Student: The target is alpha-ribazole phosphatase from Prolixibacteraceae: MNIYAIRHTRVNVKAGICYGQTDVDVAGSFYEEQKKLAQEIKSVNFDQIWSSPLIRCRKLTESLFVQTDIKYDSRLKELNFGDWEMQSWDDIYAGREGKCWMNNYKIQATKNGESYPEMMKRVSAFINEIKKYNTKNIAVVTHAGVIRILKSVIEGVPIGDLFENFKPPYGSVTILEIKKHE

The starting minibinder is: GSMIKNMLLRTVEELRAEGKSEKEILNTLLNIYHVFDYGPGYVDDDDDAAVLDALEGIDKNTTVQEVLDILDAV

The predicted pose of the binder on its target:
């Protein structure tokens, strides 16, 4: 089984603003980025299409896969930053809680948000469900944090290493192979 | 200006004033760098992108002075 993990295109958010599950919209470059991505995947026949329900993913998925059954799944949403959503990273880091989180972000939740272990749990549940399907190619339109978790779980790479050496670009495709053993 | 550059410079100044070891300071700088380069931080600013590109390859064997020298050059 091949998972084509697709990161959404650029977003219309001021530089340096923290966002995760806030429903921020696509940038003005959306159609240019979408056309490039559509060209990259045009030869692939997808058996299933999964997407984060957040608008930046939903717009991309619906433009790439016209008149197709799309499975929207909240487990594919980006990290929930809670009270920090839509605040500047500079203001967050100026505070004691922000400093603490920057040193512990791999394990610590934000106030009224989620931790990466919690996010890992919901993305792992998604992986465990899709493994049961007898399908060849699955598209998953989602966010950078989710793609890191998908890569970590599928390839057996510690998530901490991926936070230091793996960055999926906007509008990119990461191909992850799940090998089936009896 | 770069938000990330200013954050890193302030961090060195603050942690040295608190008497933290150079190893502790470096680990904090690496955590900040990874939040914004590969982690959950948002970077869509040319000045911040230039800073992150200049810092590429820093690790536990880098010194705080090497980080400061890189930041001074960008």
């Amino acid at each position: 089984m091949n998972i084509y993990a697709i990161r959404h295109t650029r977003v219309n958010v001021k530089a340096g603003i923290c966002y995760g599950q806030t429903d921020v919209d696509v940038a003005g470059s959306f159609y240019e980025e979408q056309k490039k991505l559509a060209q990259e995947i045009k030869s692939v026949n997808f058996d299933q299409i999964w997407s984060s329900p957040l608008i930046r993913c939903r717009k991309l998925t619906e433009s790439l896969f016209v008149q197709t059954d799309i499975k929207y799944d909240s487990r594919l949403k980006e990290l929930n930053f809670g009270d920090w959503e839509m605040q500047s990273w500079d203001d967050i880091y100026a505070g004691r809680e922000g400093k603490c989180w920057m040193n512990n972000y791999k394990i610590q939740a934000t106030k009224n948000g989620e931790s990466y272990p919690e996010m890992m749990k919901r993305v792992s549940a998604f992986i465990n469900e899709i493994k049961k399907y007898n399908t060849k190619n699955i598209a998953v339109v989602t966010h950078a944090g989710v793609i890191r978790i998908l890569k970590s779980v599928i390839e057996g790479v510690p998530i901490g290493d991926l936070f230091e050496n793996f960055k999926p670009p906007y509008g990119s495709v990461t191909i992850l192979e799940i090998k089936k053993h009896e | 200006g770069s938000m990330i550059k200013n954050m890193l410079l302030r961090t060195v100044e603050e942690l040295r004033a608190e008497g933290k070891s150079e190893k502790e300071i470096l680990n904090t700088l690496l955590n900040i760098y990874h939040v914004f380069d590969y982690g959950p931080g948002y970077v869509d600013d040319d000045d911040d992108a230039a800073v992150l590109d200049a810092l590429e390859g820093i690790d536990k064997n880098t010194t705080v002075q090497e980080v400061l020298d890189i930041l001074d050059a960008v």

All structures and binding outcomes here are computed predictions, not measurements.

The first mutant has binder substitutions M7Y, H34Y and G41F. M7 rests on target Y93, H34 on target E164, and G41 grazes target W89. Do they hurt predicted binding?

Tutor: Yes, badly. No reliable pose emerges. Added bulk may be responsible, but no substitution can be singled out. We keep the starting design.

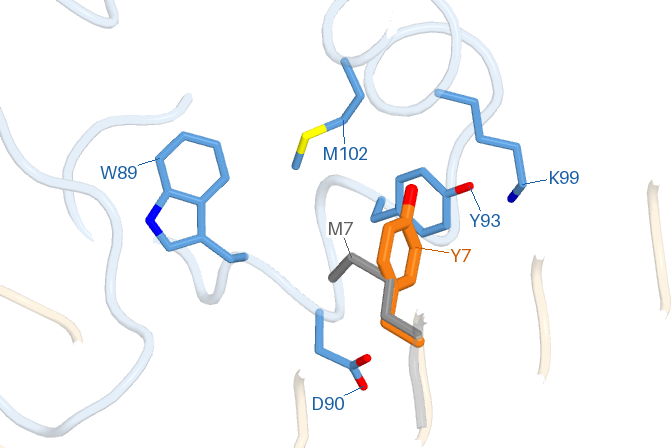
M7Y, overlaid on the earlier pose near target Y93 and M102, with the old side chain gray, the new one orange and target residues blue. Only one of the repeated predictions is pictured each time, with dashes for its possible hydrogen bonds; the text goes by what most predictions agree on, which may be fewer bonds.

Student: Binder D37 makes a salt bridge and a backbone hydrogen bond with target K167. Does D37K improve predicted affinity?

Tutor: Yes, and this becomes the working design. K37 hardly reaches K167, while binder Y42 gains contact with target A144. The contacts don't explain the gain, but the salt bridge appears dispensable.

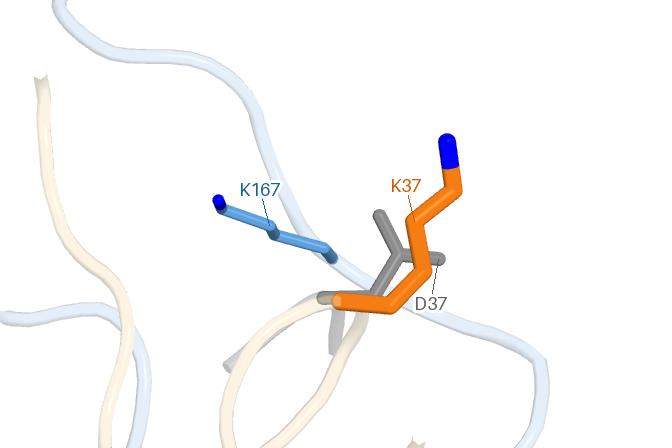
D37K beside target K167.

Student: Next come H34S, P40E and Y42F. H34 touches target E164, and loop residue P40 lies against target F81, W101, Y105 and Y116. Y42 hydrogen-bonds to target E78 and touches A144 and K167. True or false: predicted binding weakens.

Tutor: False, it strengthens, and all three join the working design. S34 meets target Y105, and F42 moves onto target G16 and W89. E40 forms a salt bridge with target R148 and hydrogen bonds with Y116 and the G145 backbone. These may offset the like charge of nearby E78, though the credit belongs to the trio.

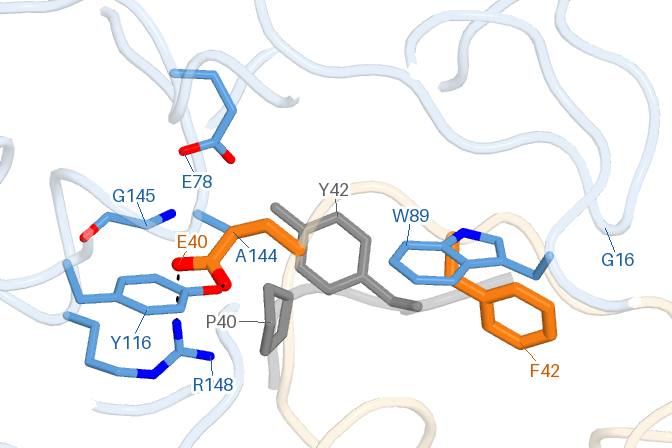
P40E and Y42F among target G16, E78, W89, Y116, G145 and R148.

Student: Consider V35F, in the second helix, where valine nestles against target W101, M102 and Y105. Does it raise, lower or preserve predicted binding?

Tutor: It lowers it sharply, so V35 stays. The ring adds target W89, but binder T28 and N31 lose contacts with target N103 and Y105. In this setting, it may nudge the helix out of place.

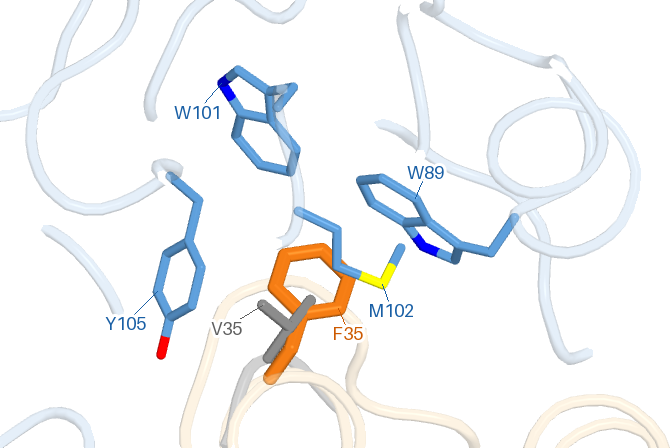
V35F among target W89, W101, M102 and Y105.

Student: Binder F36 sits against target W89 and M102. Is predicted binding stronger or weaker with F36L?

Tutor: Much weaker, so we keep F36. Leucine retains W89 but loses M102, and binder G39 loses its backbone hydrogen bond to target K167. The broader ring probably spans this hydrophobic patch better.

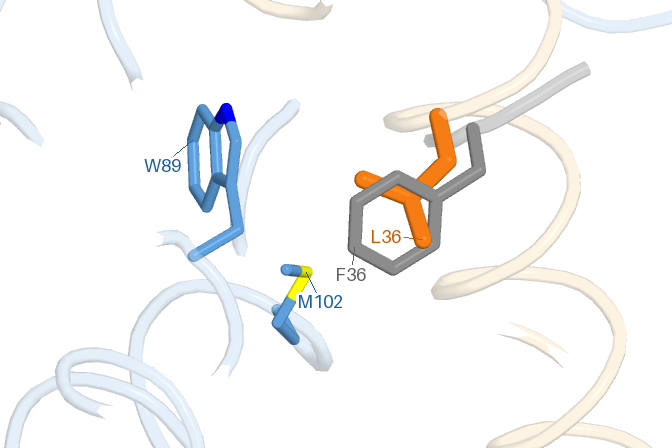
F36L beside target W89 and M102.

Student: Binder loop residue D44 only brushes target A15. Does D44P impair predicted binding?

Tutor: No, it improves it, and P44 enters the working design. Proline also just brushes A15, so new contacts don't explain this. It may stiffen the loop in a useful shape.

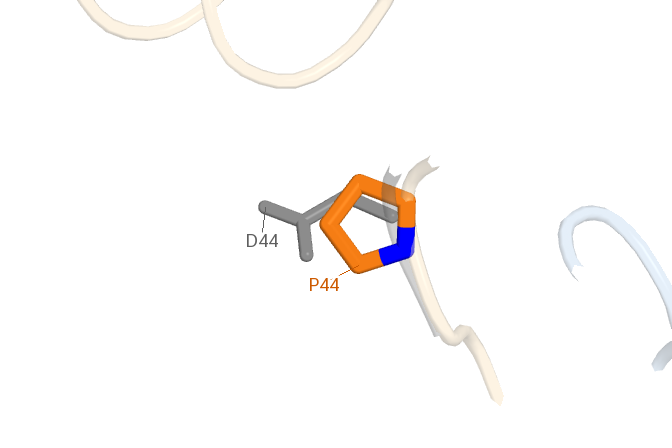
D44P, with no target residue close enough to draw.

Student: Now S34Q, V35F and E40D together. S34 skims target Y105, F163 and E164, V35 sits on the W101 patch, and E40 bonds to target Y116, G145 and R148. Do they hurt predicted binding?

Tutor: No, it is essentially unchanged, and the working design stands. Q34 reaches target E164, F35 adds target F81 and W89, and D40 keeps the polar bonds. The F35 ring's cost evidently depends on context. Perhaps the shorter D40 leaves it room.

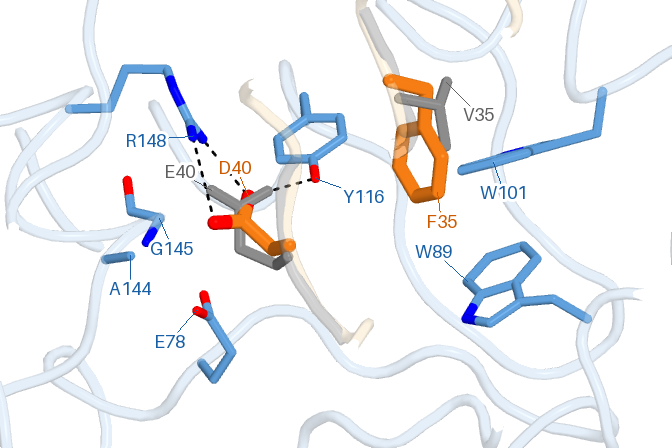
E40D and V35F near target W89, W101, Y116, G145 and R148.

Student: Binder R10 pairs with target D90. Y38 lies along target F163 through F166, and G41's backbone hydrogen-bonds to target Y19 and W89. Do R10K, Y38K and G41P improve predicted affinity?

Tutor: No, it drops steeply, with no trustworthy pose, and none is kept. Lysine lacks tyrosine's flat face, and proline lacks glycine's backbone NH and flexibility. Either could matter, but their effects aren't separated.

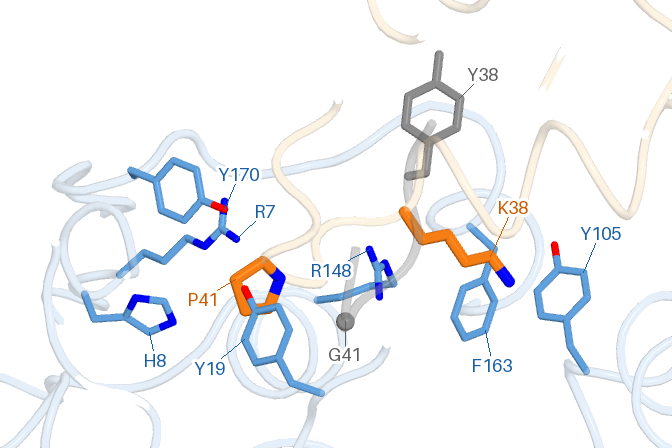
Y38K and G41P, overlaid on the earlier pose near target Y19, R148 and F163.

Student: Binder K37 has only a glancing contact with target K167. True or false: K37L weakens predicted binding.

Tutor: True, so lysine stays. L37's backbone hydrogen-bonds to K167, as D37's did, while binder G39 loses that bond and N31 loses its bond to target N103. Engaging K167 from here may seat the binder less well.

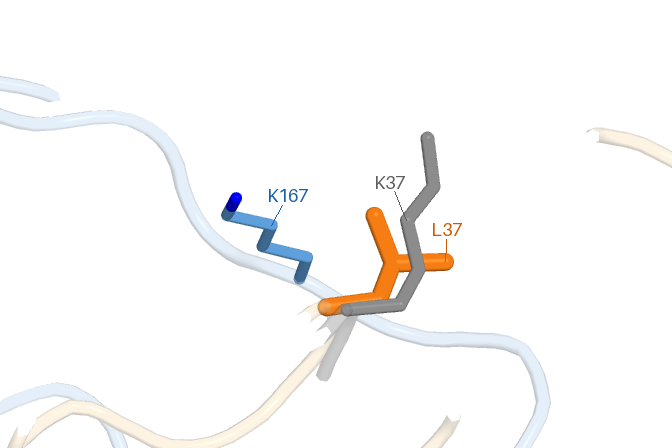
K37L beside target K167.

Student: Consider E14Y, in the first helix, where glutamate scarcely meets target K99. Does it raise, lower or preserve predicted binding?

Tutor: It preserves it. Y14 lies against K99 and hydrogen-bonds to target Y93, but these seemingly peripheral contacts bring no clear gain. E14 stays.

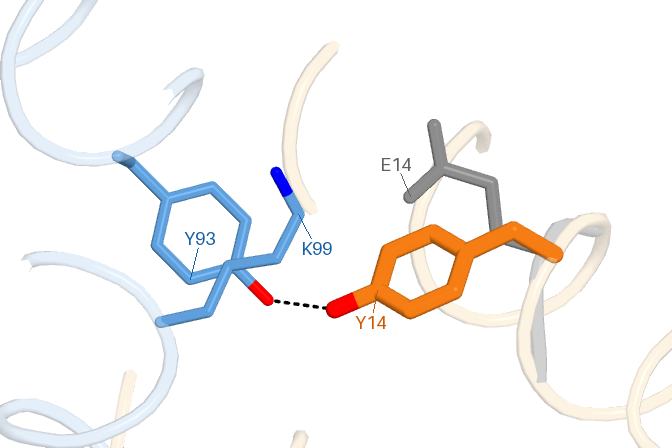
E14Y near target Y93 and K99.

Student: Binder T28 hydrogen-bonds to target N103, S34 makes only light contacts, and V35 touches target W101, M102 and Y105. With T28N, S34Y and V35W, is predicted binding stronger or weaker?

Tutor: Neither, it is about equal, so none is adopted. N28 keeps the bond, Y34 meets target E164, and W35 adds target F81, W89 and Y116. Binder N31, Y38 and E40 each lose a contact, which may cancel the gains. Again, a large ring fits at 35 when other substitutions accompany it.

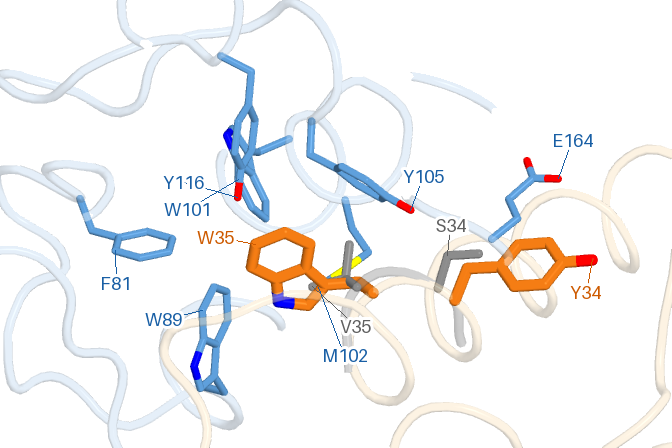
V35W and S34Y near target F81, W89, W101, Y105, Y116 and E164.

Student: Binder E40 bonds to target R148, Y116 and G145, close to target E78. Does E40V impair predicted binding?

Tutor: No, it is left intact, though we keep E40. Valine gives up the polar bonds and nestles against target E78, L79, F81 and A144. Hydrophobic contact and relief from charge repulsion probably compensate, so an acid looks optional here.

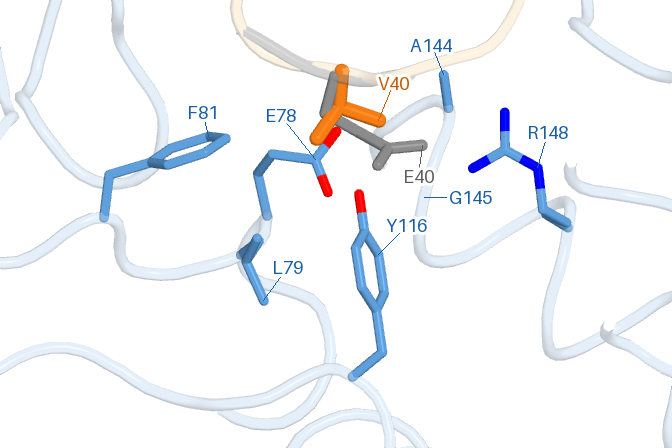
E40V among target E78, L79, F81, A144 and R148.

Student: Binder R10 forms a salt bridge with target D90, T28 bonds to target N103, and G39's backbone bonds to target K167. Do R10H, T28A and G39D hurt predicted binding?

Tutor: Yes, and all are discarded. D39 gains a salt bridge with K167, but H10 trades D90 for target Y93, and both A28 and binder N31 lack bonds to N103. Those losses may outweigh the new charge pair.

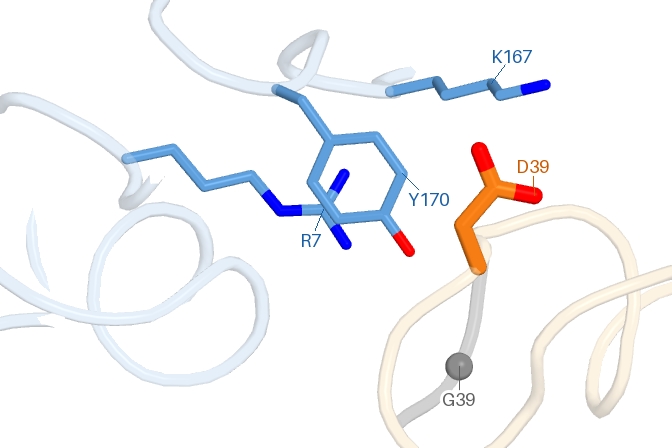
G39D near target R7, K167 and Y170, with the old binder overlaid on the new pose.

Student: Take T28Y, E40W and G41R. T28 bonds to target N103, E40 to target Y116, G145 and R148, and G41's backbone to target Y19 and W89. Does predicted affinity improve?

Tutor: No, it falls greatly, and the working design stands. Y28 touches N103 without bonding, and W40 swaps its polar bonds for contact with target Y116, A144 and F163. R41 keeps the backbone bonds and reaches target F81, W101 and Y116. Crowding in the loop is plausible, since neighboring binder G39 and V43 lose contacts.

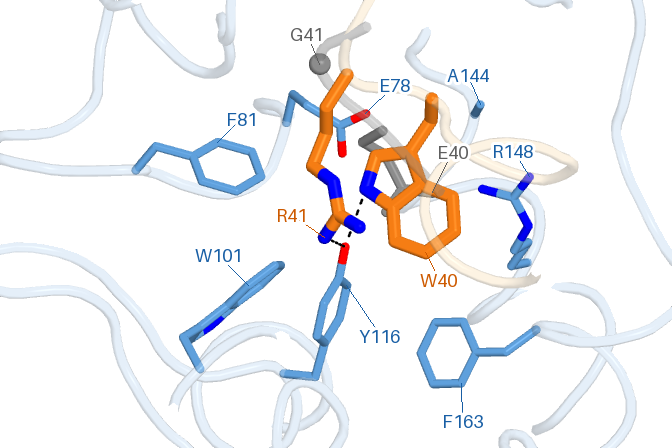
E40W and G41R among target F81, W101, Y116, A144 and F163.

Student: Binder Y38 covers target F163 through F166, and hydrogen-bonds to R148 and the E164 backbone. True or false: Y38T weakens predicted binding.

Tutor: True, so Y38 stays. Threonine keeps the backbone bond to R148 and the contact with F163, but loses the rest. It is probably too short to cover this stretch.

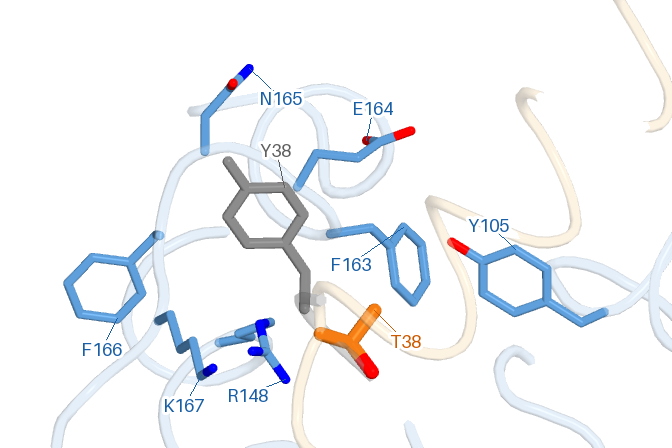
Y38T near target R148 and F163 through K167.

Student: Consider N31M. The binder's asparagine hydrogen-bonds to target N103 and rests on Y105. Does this raise, lower or preserve predicted binding?

Tutor: It lowers it, and we keep N31. Methionine touches both residues but loses the hydrogen bond, suggesting that N103 prefers a polar partner.

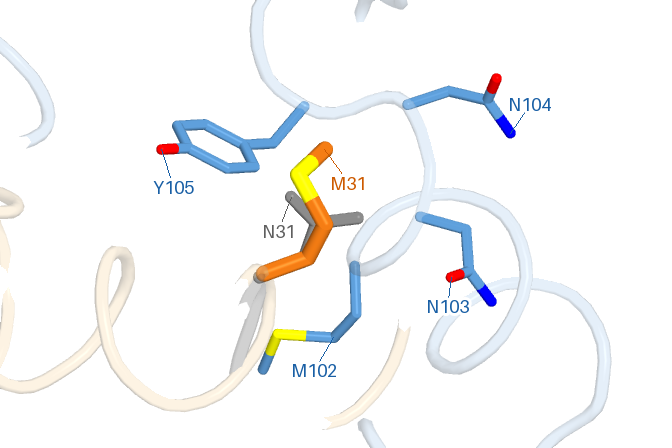
N31M beside target N103 and Y105.

Student: Which design is best overall?

Tutor: The working design with H34S, D37K, P40E, Y42F and D44P. It has a confidently modelled interface and far better predicted binding than the start: GSMIKNMLLRTVEELRAEGKSEKEILNTLLNIYSVFKYGEGFVPDDDDAAVLDALEGIDKNTTVQEVLDILDAV

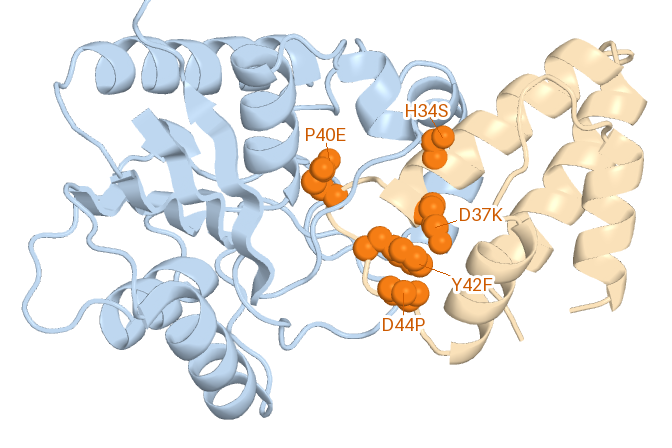
The final complex, with the target pale blue, the binder pale orange and side chains that differ from the start as orange spheres.

Student: What does this target want from a binder?

Tutor: The predictions favor aromatic binder residues at 36, against target W89 and M102, and at 38, along target F163 through F166. Valine suits 35, on the W101 patch, where larger rings at best break even alongside other substitutions. Polar side chains at 28 and 31 suit target N103, and the first helix supplies R10 for target D90, with M7 and T11 on Y93.

In the binder's loop, they favor an acid or valine at 40 and proline at 44. F42, against target G16 and W89, is supported only as part of a group. Glycine looks safest at 41, although its poorly faring replacements all come with other substitutions. Just before the loop, lysine at 37 is preferred to aspartate or leucine.

The predictions argue against shrinking 36 or 38, removing the hydrogen bond at 31, or putting bulky residues at both 40 and 41. Neither a salt bridge to target K167 nor extra contact alone reliably improves modelled binding.